The chemical problem at this site is its mixture of charges. Arginines and acidic side chains sit close together, flanked by glycine-rich loops, so a binder residue that complements one group can easily end up beside another that repels it. The target is a transglutaminase-like superfamily protein from Rhodobacterales, possibly a single domain of it, and the binder is an 84-residue minibinder with three helices.

Target sequence: MADACLSAQVERIARAVRAFLEPRWVEWHQREGDPAPRTISQGTCGRSSLFLRDVLRAEGLMAEFVAGTPGQPGAADQGFRCGGEWCGHAWVECGDWIVDVTADQFGDDPVIVTFIGDRRYRPGVDGSEPQYLERRARVARDLMANGRPK

Starting binder: MTEEEREEYERKHYSPAWRAFLKAKRELKNKIHALRAAFRKEILELAKKEGGIDAEKEIQEFDDKLDAIKNPILKELIKARDAA

Backbone model:
Amino acid sequence: MADACLSAQVERIARAVRAFLEPRWVEWHQREGDPAPRTISQGTCGRSSLFLRDVLRAEGLMAEFVAGTPGQPGAADQGFRCGGEWCGHAWVECGDWIVDVTADQFGDDPVIVTFIGDRRYRPGVDGSEPQYLERRARVARDLMANGRPK
Amino acid sequence: MTEEEREEYERKHYSPAWRAFLKAKRELKNKIHALRAAFRKEILELAKKEGGIDAEKEIQEFDDKLDAIKNPILKELIKARDAA
Repeated sequence: MADACLSAQVERIARAVRAFLEPRWVEWHQREGDPAPRTISQGTCGRSSLFLRDVLRAEGLMAEFVAGTPGQPGAADQGFRCGGEWCGHAWVECGDWIVDVTADQFGDDPVIVTFIGDRRYRPGVDGSEPQYLERRARVARDLMANGRPK
Repeated sequence: MTEEEREEYERKHYSPAWRAFLKAKRELKNKIHALRAAFRKEILELAKKEGGIDAEKEIQEFDDKLDAIKNPILKELIKARDAA
């Protein structure tokens, strides 16, 4: 019962966050990203997931940034499993839920809220590396300071 | 999902090493969140009593410190997961 209420709250926030990010992704691609991306979310999972984490934390929720890159030392199978292969990816764990607003870059749904044991997701050390986190966290905080969805 | 349902799912789908990792990760995240929640409550309460306190800034700085403690521990848990 309480888990279902949390899941609905998390999904509502994730959808609002995605809507907020989409025009910013378009602007980024025009300046720096892929000039012809398959989806506007392509290449944005790290910064988007840190922003999502911070929005969820501002709501008082237990949210953590998670990432994995296949072929990193110590683990070949990590990240997001798409099409039978592992892809580098970043997402959020909020309570018992995985929250992902950029999986459509791999052909999946644009917003995923799923059980934390979903085997498409395998955490790696990327989400714990200071240099990886520091750069992306600053972008996320700048987004929070300049406005966020309600 | 109940704790029993989660444990049954994990028992069915994960190796002993992965189950140990998932359990340790949950315990770590729960402890970190409890500290975060307690600090948030105290700093918000203090900010009501005393002017000049930027509660949002204090909470963010505390979150950063907790992440700095959590991340090396989680890195070691992942290494242990993969070494088995």

All structures and binding effects here come from computation and would still have to be checked at the bench. Each trial is compared with the parent, meaning the best design up to that point.

## Trial 1: K25L

K25L, in helix 2, outperforms the starting design in silico. The lysine forms a salt bridge with target E93, whereas leucine only grazes that residue. Exposed ion pairs can be worth little once the cost of shedding water is paid, but the contacts alone don't explain the gain. This variant becomes the parent.

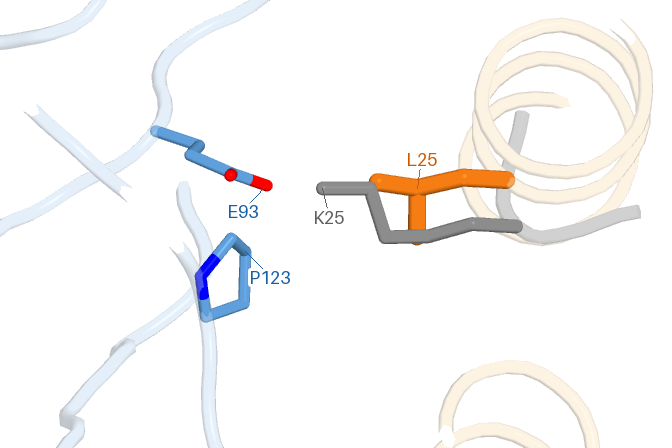
K25L near target E93 and P123, with the old side chain in gray, the new one in orange and target residues in blue. The close-ups each come from a single predicted structure, whose polar contacts are dashed; only those that persist from model to model count as bonds in the text.

## Trial 2: R26K and D67G

Computed binding goes down sharply with R26K in helix 2 and D67G in helix 3. Binder R26 has no stable partner on the target, while D67 bridges target R53 and R57. The variant cannot be placed reliably. Losing the carboxylate, and putting a flexible glycine into a helix, seems the likelier cause, though the two changes aren't separated. Neither is kept.

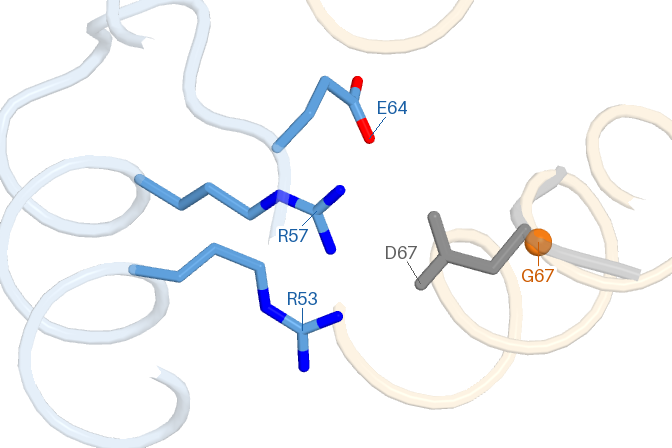
D67G with target R53, R57 and E64, the variant overlaid on the parent's pose.

## Trial 3: Y14N and Q60E

Combining Y14N, in the loop after helix 1, with Q60E in helix 3 is predicted to be severely damaging. In the parent, Y14 hydrogen-bonds to the backbone of target G117 and lies against G117 and R119, while Q60 rests on target R141. No trustworthy binding mode emerges for the variant, so its contacts are unknown and neither change can be singled out. The parent stands.

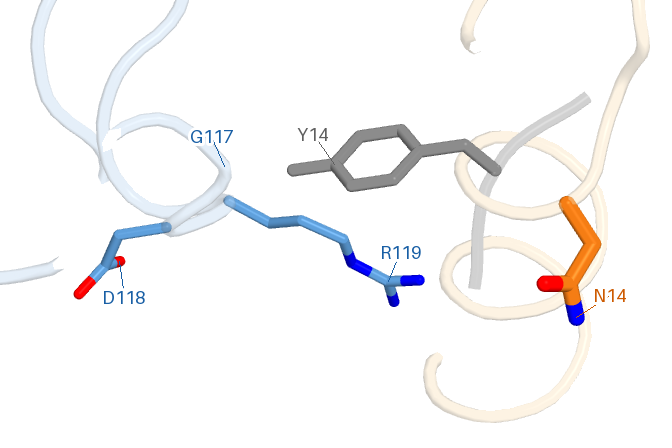
Y14N beside target G117, D118 and R119, with the variant superimposed on the parent's pose.

## Trial 4: F21Y and A37M

F21Y and A37M, both in helix 2, are computed to be favorable together. Tyrosine skims target P123 just as phenylalanine does. Methionine reaches target G60, where alanine has no lasting contact. Binder H33 also gains packing on target L61, while binder K70 loses its packing on target E64. A longer side chain covering the target loop is a plausible explanation, but the credit belongs to the pair, and both go forward.

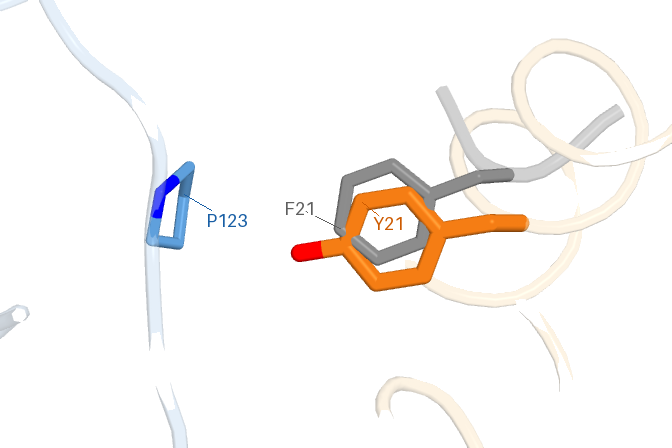
F21Y next to target P123.

## Trial 5: N71D

N71D, in helix 3, is predicted to be tolerated, with no real gain. Asparagine and aspartate have nearly the same shape, and both sit against target S128, suggesting that this contact cares little about charge. Binder K70 regains packing on target E64, and binder K75 loses it on target S128. The parent keeps N71.

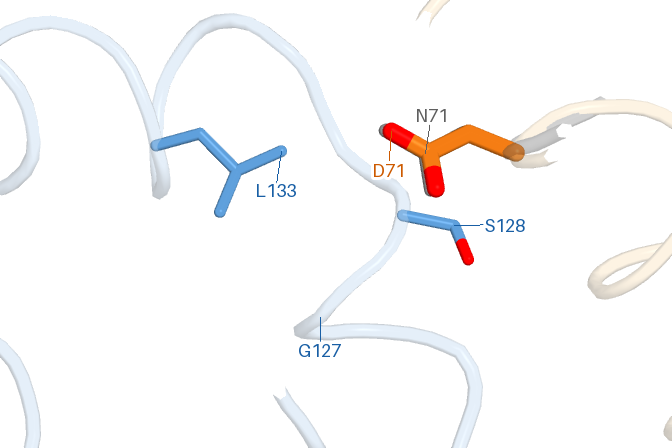
N71D among target G127, S128 and L133.

## Trial 6: R81S

R81S, near the end of helix 3, underperforms badly in silico and is dropped. Arginine hydrogen-bonds to the backbone of target P123, but serine makes no persistent contact. Serine can donate a hydrogen bond too, so the likely problem is that it cannot span the distance.

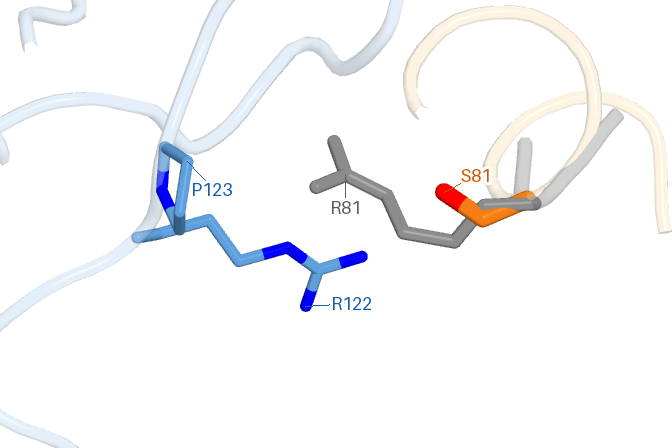
R81S beside target R122 and P123.

## Trial 7: N30K

Computed binding stays about level with N30K in helix 2. Either side chain only brushes target M62, and binder K70 picks up packing on target E64. Position 30 appears to lie on the rim, where an added charge can remain in water. The change isn't carried forward.

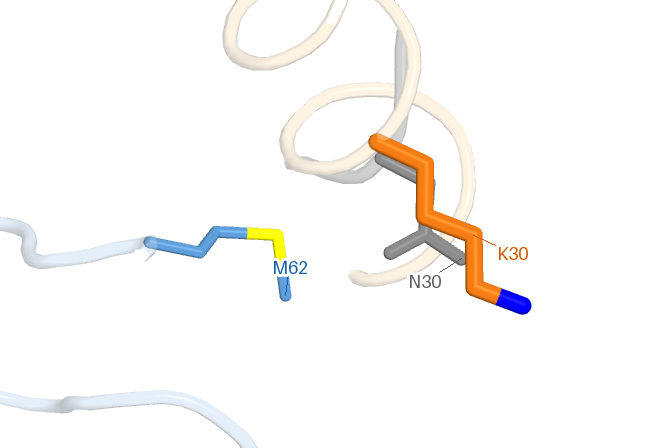
N30K near target M62.

## Trial 8: R81W

R81W is computed to be strongly unfavorable. Tryptophan lies against target R122 but gives up arginine's hydrogen bond to the target P123 backbone. Binder W18 loses its own contact with R122, and binder M1 loses a backbone hydrogen bond to target D3. With both a small and a bulky replacement faring poorly, arginine's long reach and polar tip look like the useful features. R81 stays.

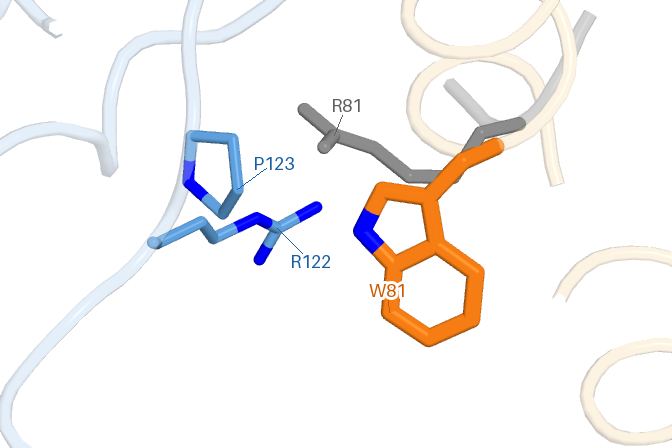
R81W with target R122 and P123.

## Trial 9: L25K

L25K, which restores the starting lysine, is predicted to be advantageous. A marginal contact with target E93 becomes a salt bridge again, and binder K70 packs against target E64. Meanwhile, binder Y14 loses its hydrogen bond to target G117, and binder K75 its contact with target S128.

The opposite swap is favored in trial 1, before Y21 and M37 are present, so the salt bridge can't explain both results. The background may matter, or the predictions may be inconsistent here. The new parent carries K25, Y21 and M37.

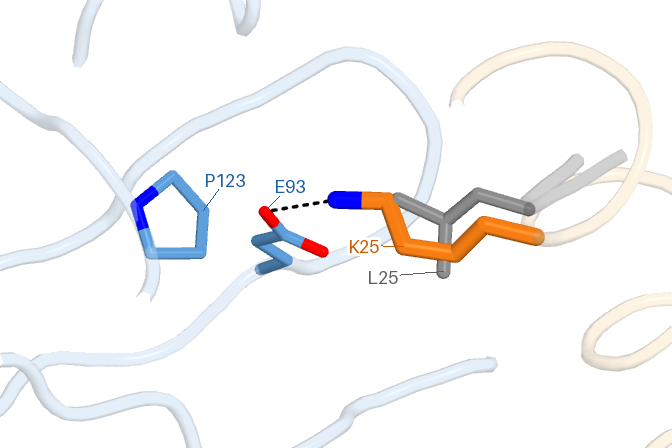
L25K alongside target E93 and P123.

## Trial 10: R36N

With R36N in helix 2, computed binding goes down. Arginine forms a salt bridge with target E64 and leans on target R57 despite their like charges, while asparagine holds neither. Binder H33, M37 and Q60 also lose packing contacts, although Y9 and Y14 gain hydrogen bonds to target G117. The arginine's contacts seem to outweigh the nearby repulsion, and it is retained.

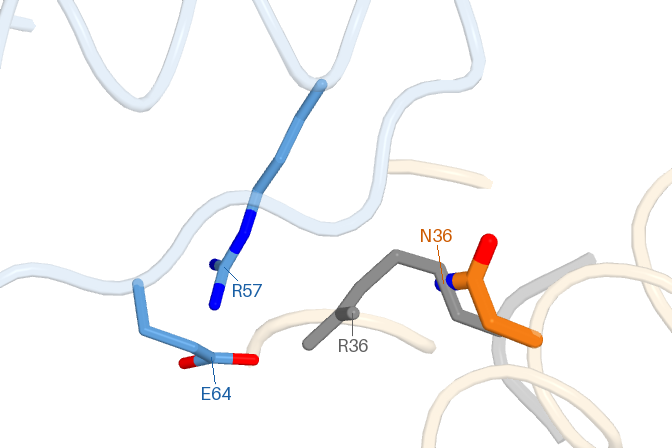
R36N near target R57 and E64.

## Trial 11: Y21I

Y21I underperforms the parent in silico and is set aside. Tyrosine's faint contact with target P123 disappears, as does a backbone hydrogen bond between binder H13 and target R119, while binder R81 gains packing on target R122. So light a contact hardly explains the result. Isoleucine's beta branch may also fit this part of the helix less well than an aromatic side chain.

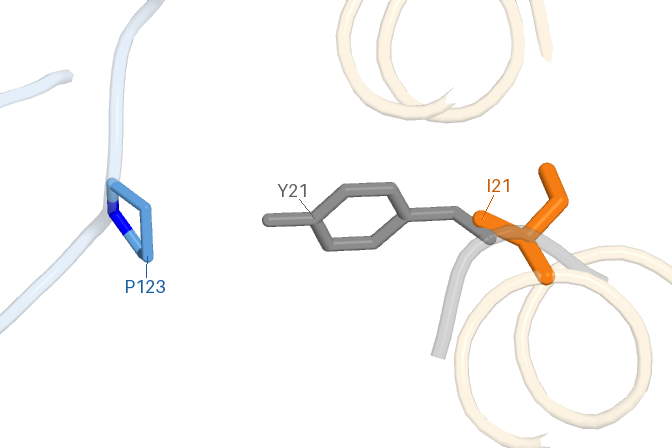
Y21I beside target P123.

## Trial 12: D67Q

D67Q is predicted to be highly damaging. Aspartate's salt bridges with target R53 and R57 give way to glancing contacts with those arginines and with target E64 and G127. Other links go too, including binder D64's salt bridge to target R141 and binder R40's hydrogen bond to the R57 backbone. This single change points to a need for negative charge at the arginine pair, even with target E64 close by. D67 remains.

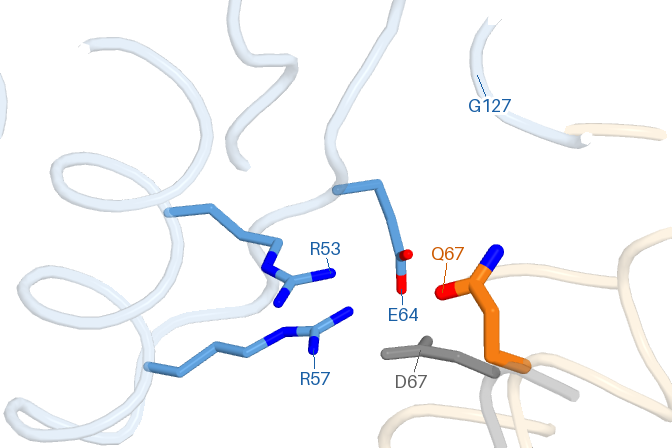
D67Q among target R53, R57, E64 and G127.

## Trial 13: Y21V and L74N

Y21V in helix 2, together with L74N in helix 3, is computed to be unfavorable. Valine loses the light touch on target P123, and position 74 stays at the fringe of target S128. Binder Y9 and K75 gain contacts, but H13 again loses its backbone hydrogen bond to target R119. That echoes Y21I, though replacing a helix-friendly leucine with asparagine could also contribute. Neither change is adopted.

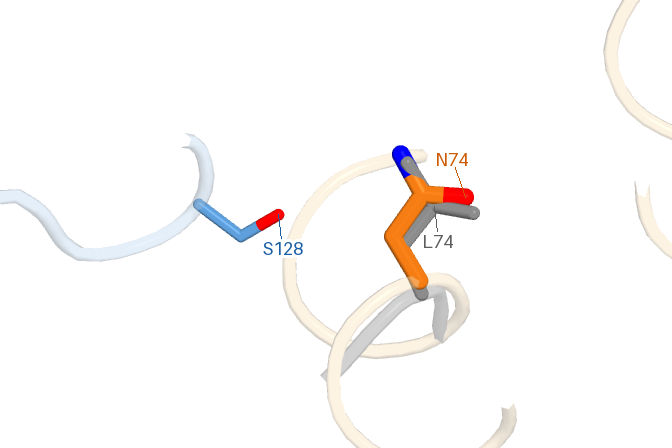
L74N next to target S128.

## Trial 14: M37R

M37R leaves computed binding essentially unchanged. Methionine's contact with target G60 is exchanged for arginine's with target M62. Nearby, binder H33 trades packing on target L61 for a hydrogen bond to target E64. Both side chains are long and flexible, which may be all this loop needs from position 37. The parent keeps methionine.

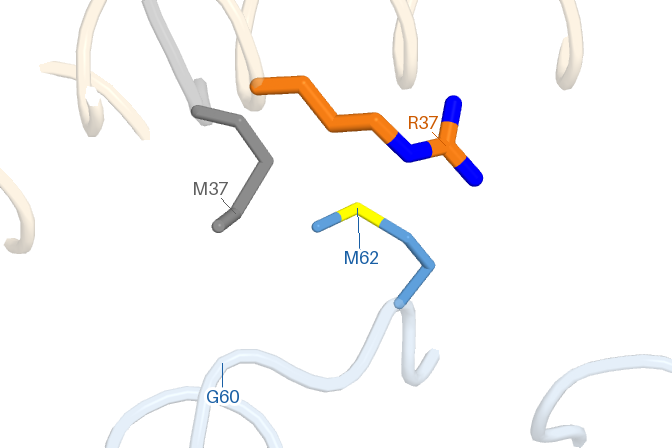
M37R with target G60 and M62.

## Trial 15: Y9D and D64Q

The variant with Y9D in helix 1 and D64Q in helix 3 underperforms by a wide margin in silico. In the parent, Y9 rests on target F115 and binder D64 pairs with target R141. The variant docks differently, with D9 near the like-charged target E64 and Q64 just reaching target R119. Removing an aromatic contact and a salt bridge together may unseat the binder, but their shares are unknown. Both changes are discarded.

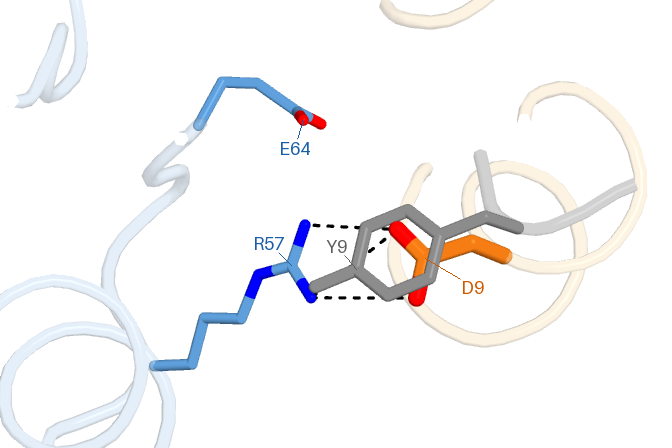
Y9D near target R57 and E64, with the parent binder overlaid on the new pose.

## Trial 16: K75V

K75V, in helix 3, is predicted to be tolerated but brings no advantage. Valine preserves the packing on target V125 and loses lysine's contact and salt bridge with target E129. That ion pair apparently contributes little on balance, perhaps because water competes well for both charges. The parent is unchanged.

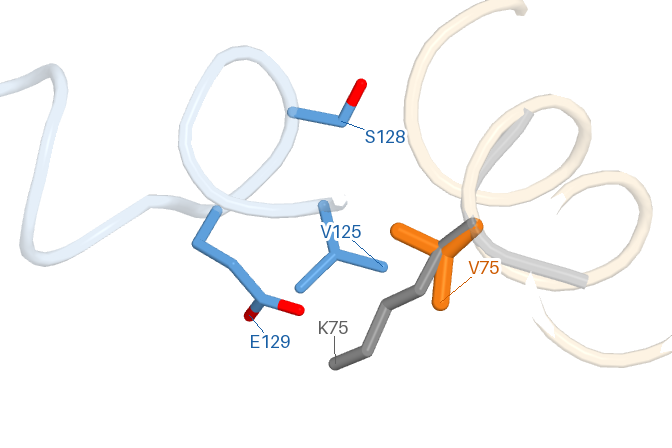
K75V beside target V125, S128 and E129.

## Trial 17: R40P and D67G

Computed binding falls steeply when R40P in helix 2 accompanies D67G. Binder R40 hydrogen-bonds to the backbone of target R57 and A58, and D67 bridges the target arginine pair, but neither replacement engages the target. Salt bridges from binder E56 to target R148 and from binder D64 to target R141 vanish as well. Proline and glycine both tend to destabilize helices, so either could be responsible. The pair is dropped.

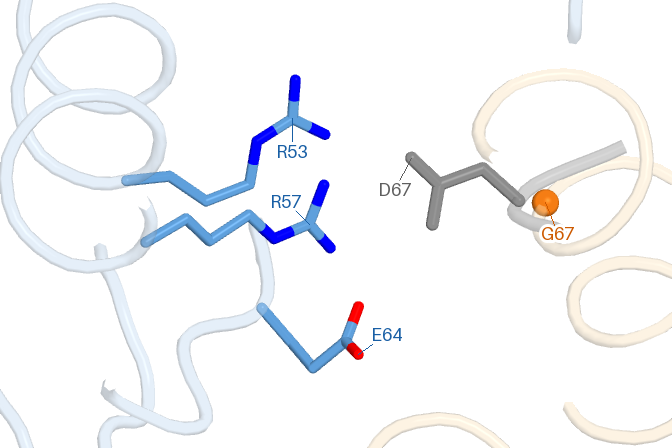
D67G near target R53, R57 and E64.

## Trial 18: Y9L and D67W

Y9L with D67W is computed to be very unfavorable. Leucine still sits on target F115, but tryptophan finds no steady partner in place of aspartate's salt bridges. Binder D63 picks up target R57, evidently without making up the loss, while H33, M37 and R40 shed contacts. Given D67Q, position 67 is the stronger suspect, though Y9L isn't tested alone. The parent stands.

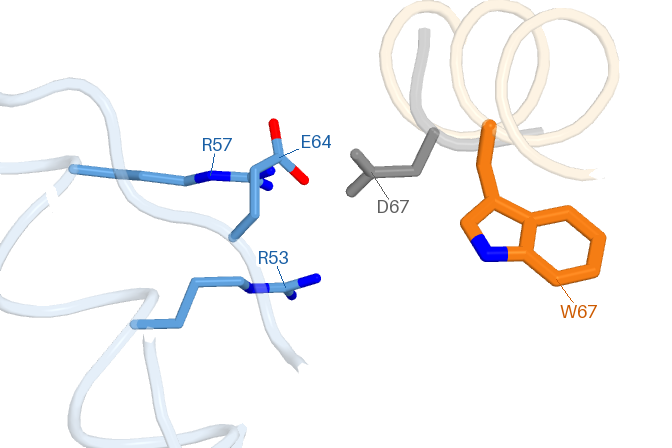
D67W with target R53, R57 and E64.

## Trial 19: R81I

R81I is predicted to be seriously damaging and isn't kept. Isoleucine removes the like-charge encounter with target R122, but it also loses the hydrogen bond to the target P123 backbone and makes no stable contact of its own. Binder H13 and W18 lose their links to target R119 and R122, respectively. All three replacements at position 81 lack the P123 bond, which supports reading it as an anchor.

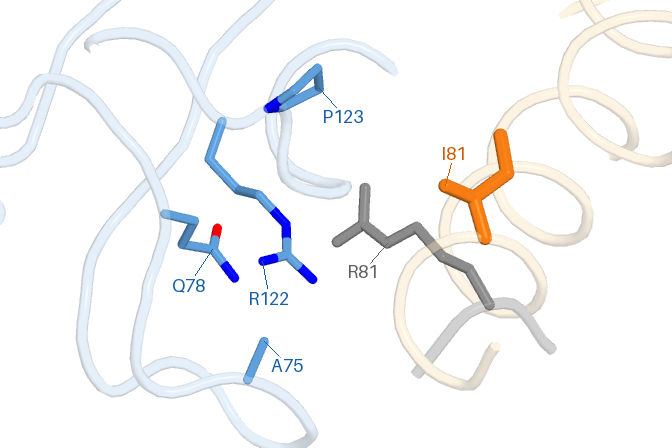
R81I among target A75, Q78, R122 and P123.

## The final design and what the predictions favor

The best design overall is the parent from trial 9. It differs from the start only by F21Y and A37M, and far outperforms it in silico.

Final binder: MTEEEREEYERKHYSPAWRAYLKAKRELKNKIHALRMAFRKEILELAKKEGGIDAEKEIQEFDDKLDAIKNPILKELIKARDAA

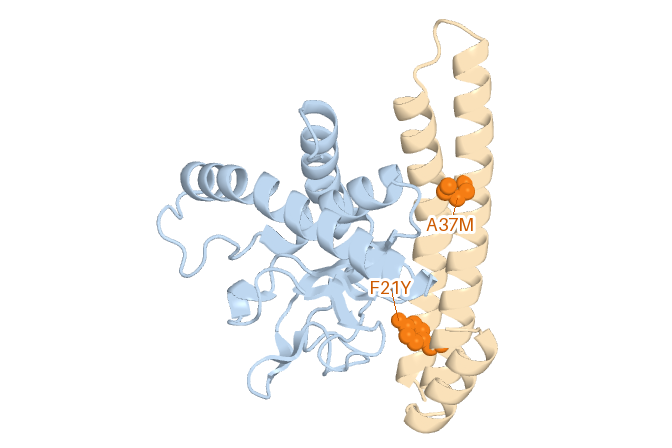
The whole final complex, with the target in pale blue, the binder in pale orange and the side chains that differ from the start as orange spheres.

The predictions most strongly favor two polar anchors on binder helix 3: an aspartate at 67, facing target R53 and R57, and an arginine at 81, reaching the backbone of target P123. On helix 2 they favor an arginine at 36 to pair with target E64. Each of these sits near a like charge, yet every replacement tried lowers computed binding, so an apparent repulsion is a poor reason to remove one.

Around the anchors, the favored combination is an aromatic residue at binder position 21 and a long side chain at 37, where methionine and arginine do about equally well. Binder Y9, Y14, R40, Q60 and D64 are sensible to keep, although they are changed only in pairs. Positions 30, 71 and 75 tolerate the substitutions tried, and position 25 shows no consistent preference between lysine and leucine.

The predictions argue against neutral residues at 67, short or hydrophobic ones at 81, asparagine at 36 and beta-branched ones at 21. Glycine and proline within the contact helices are probably best avoided too.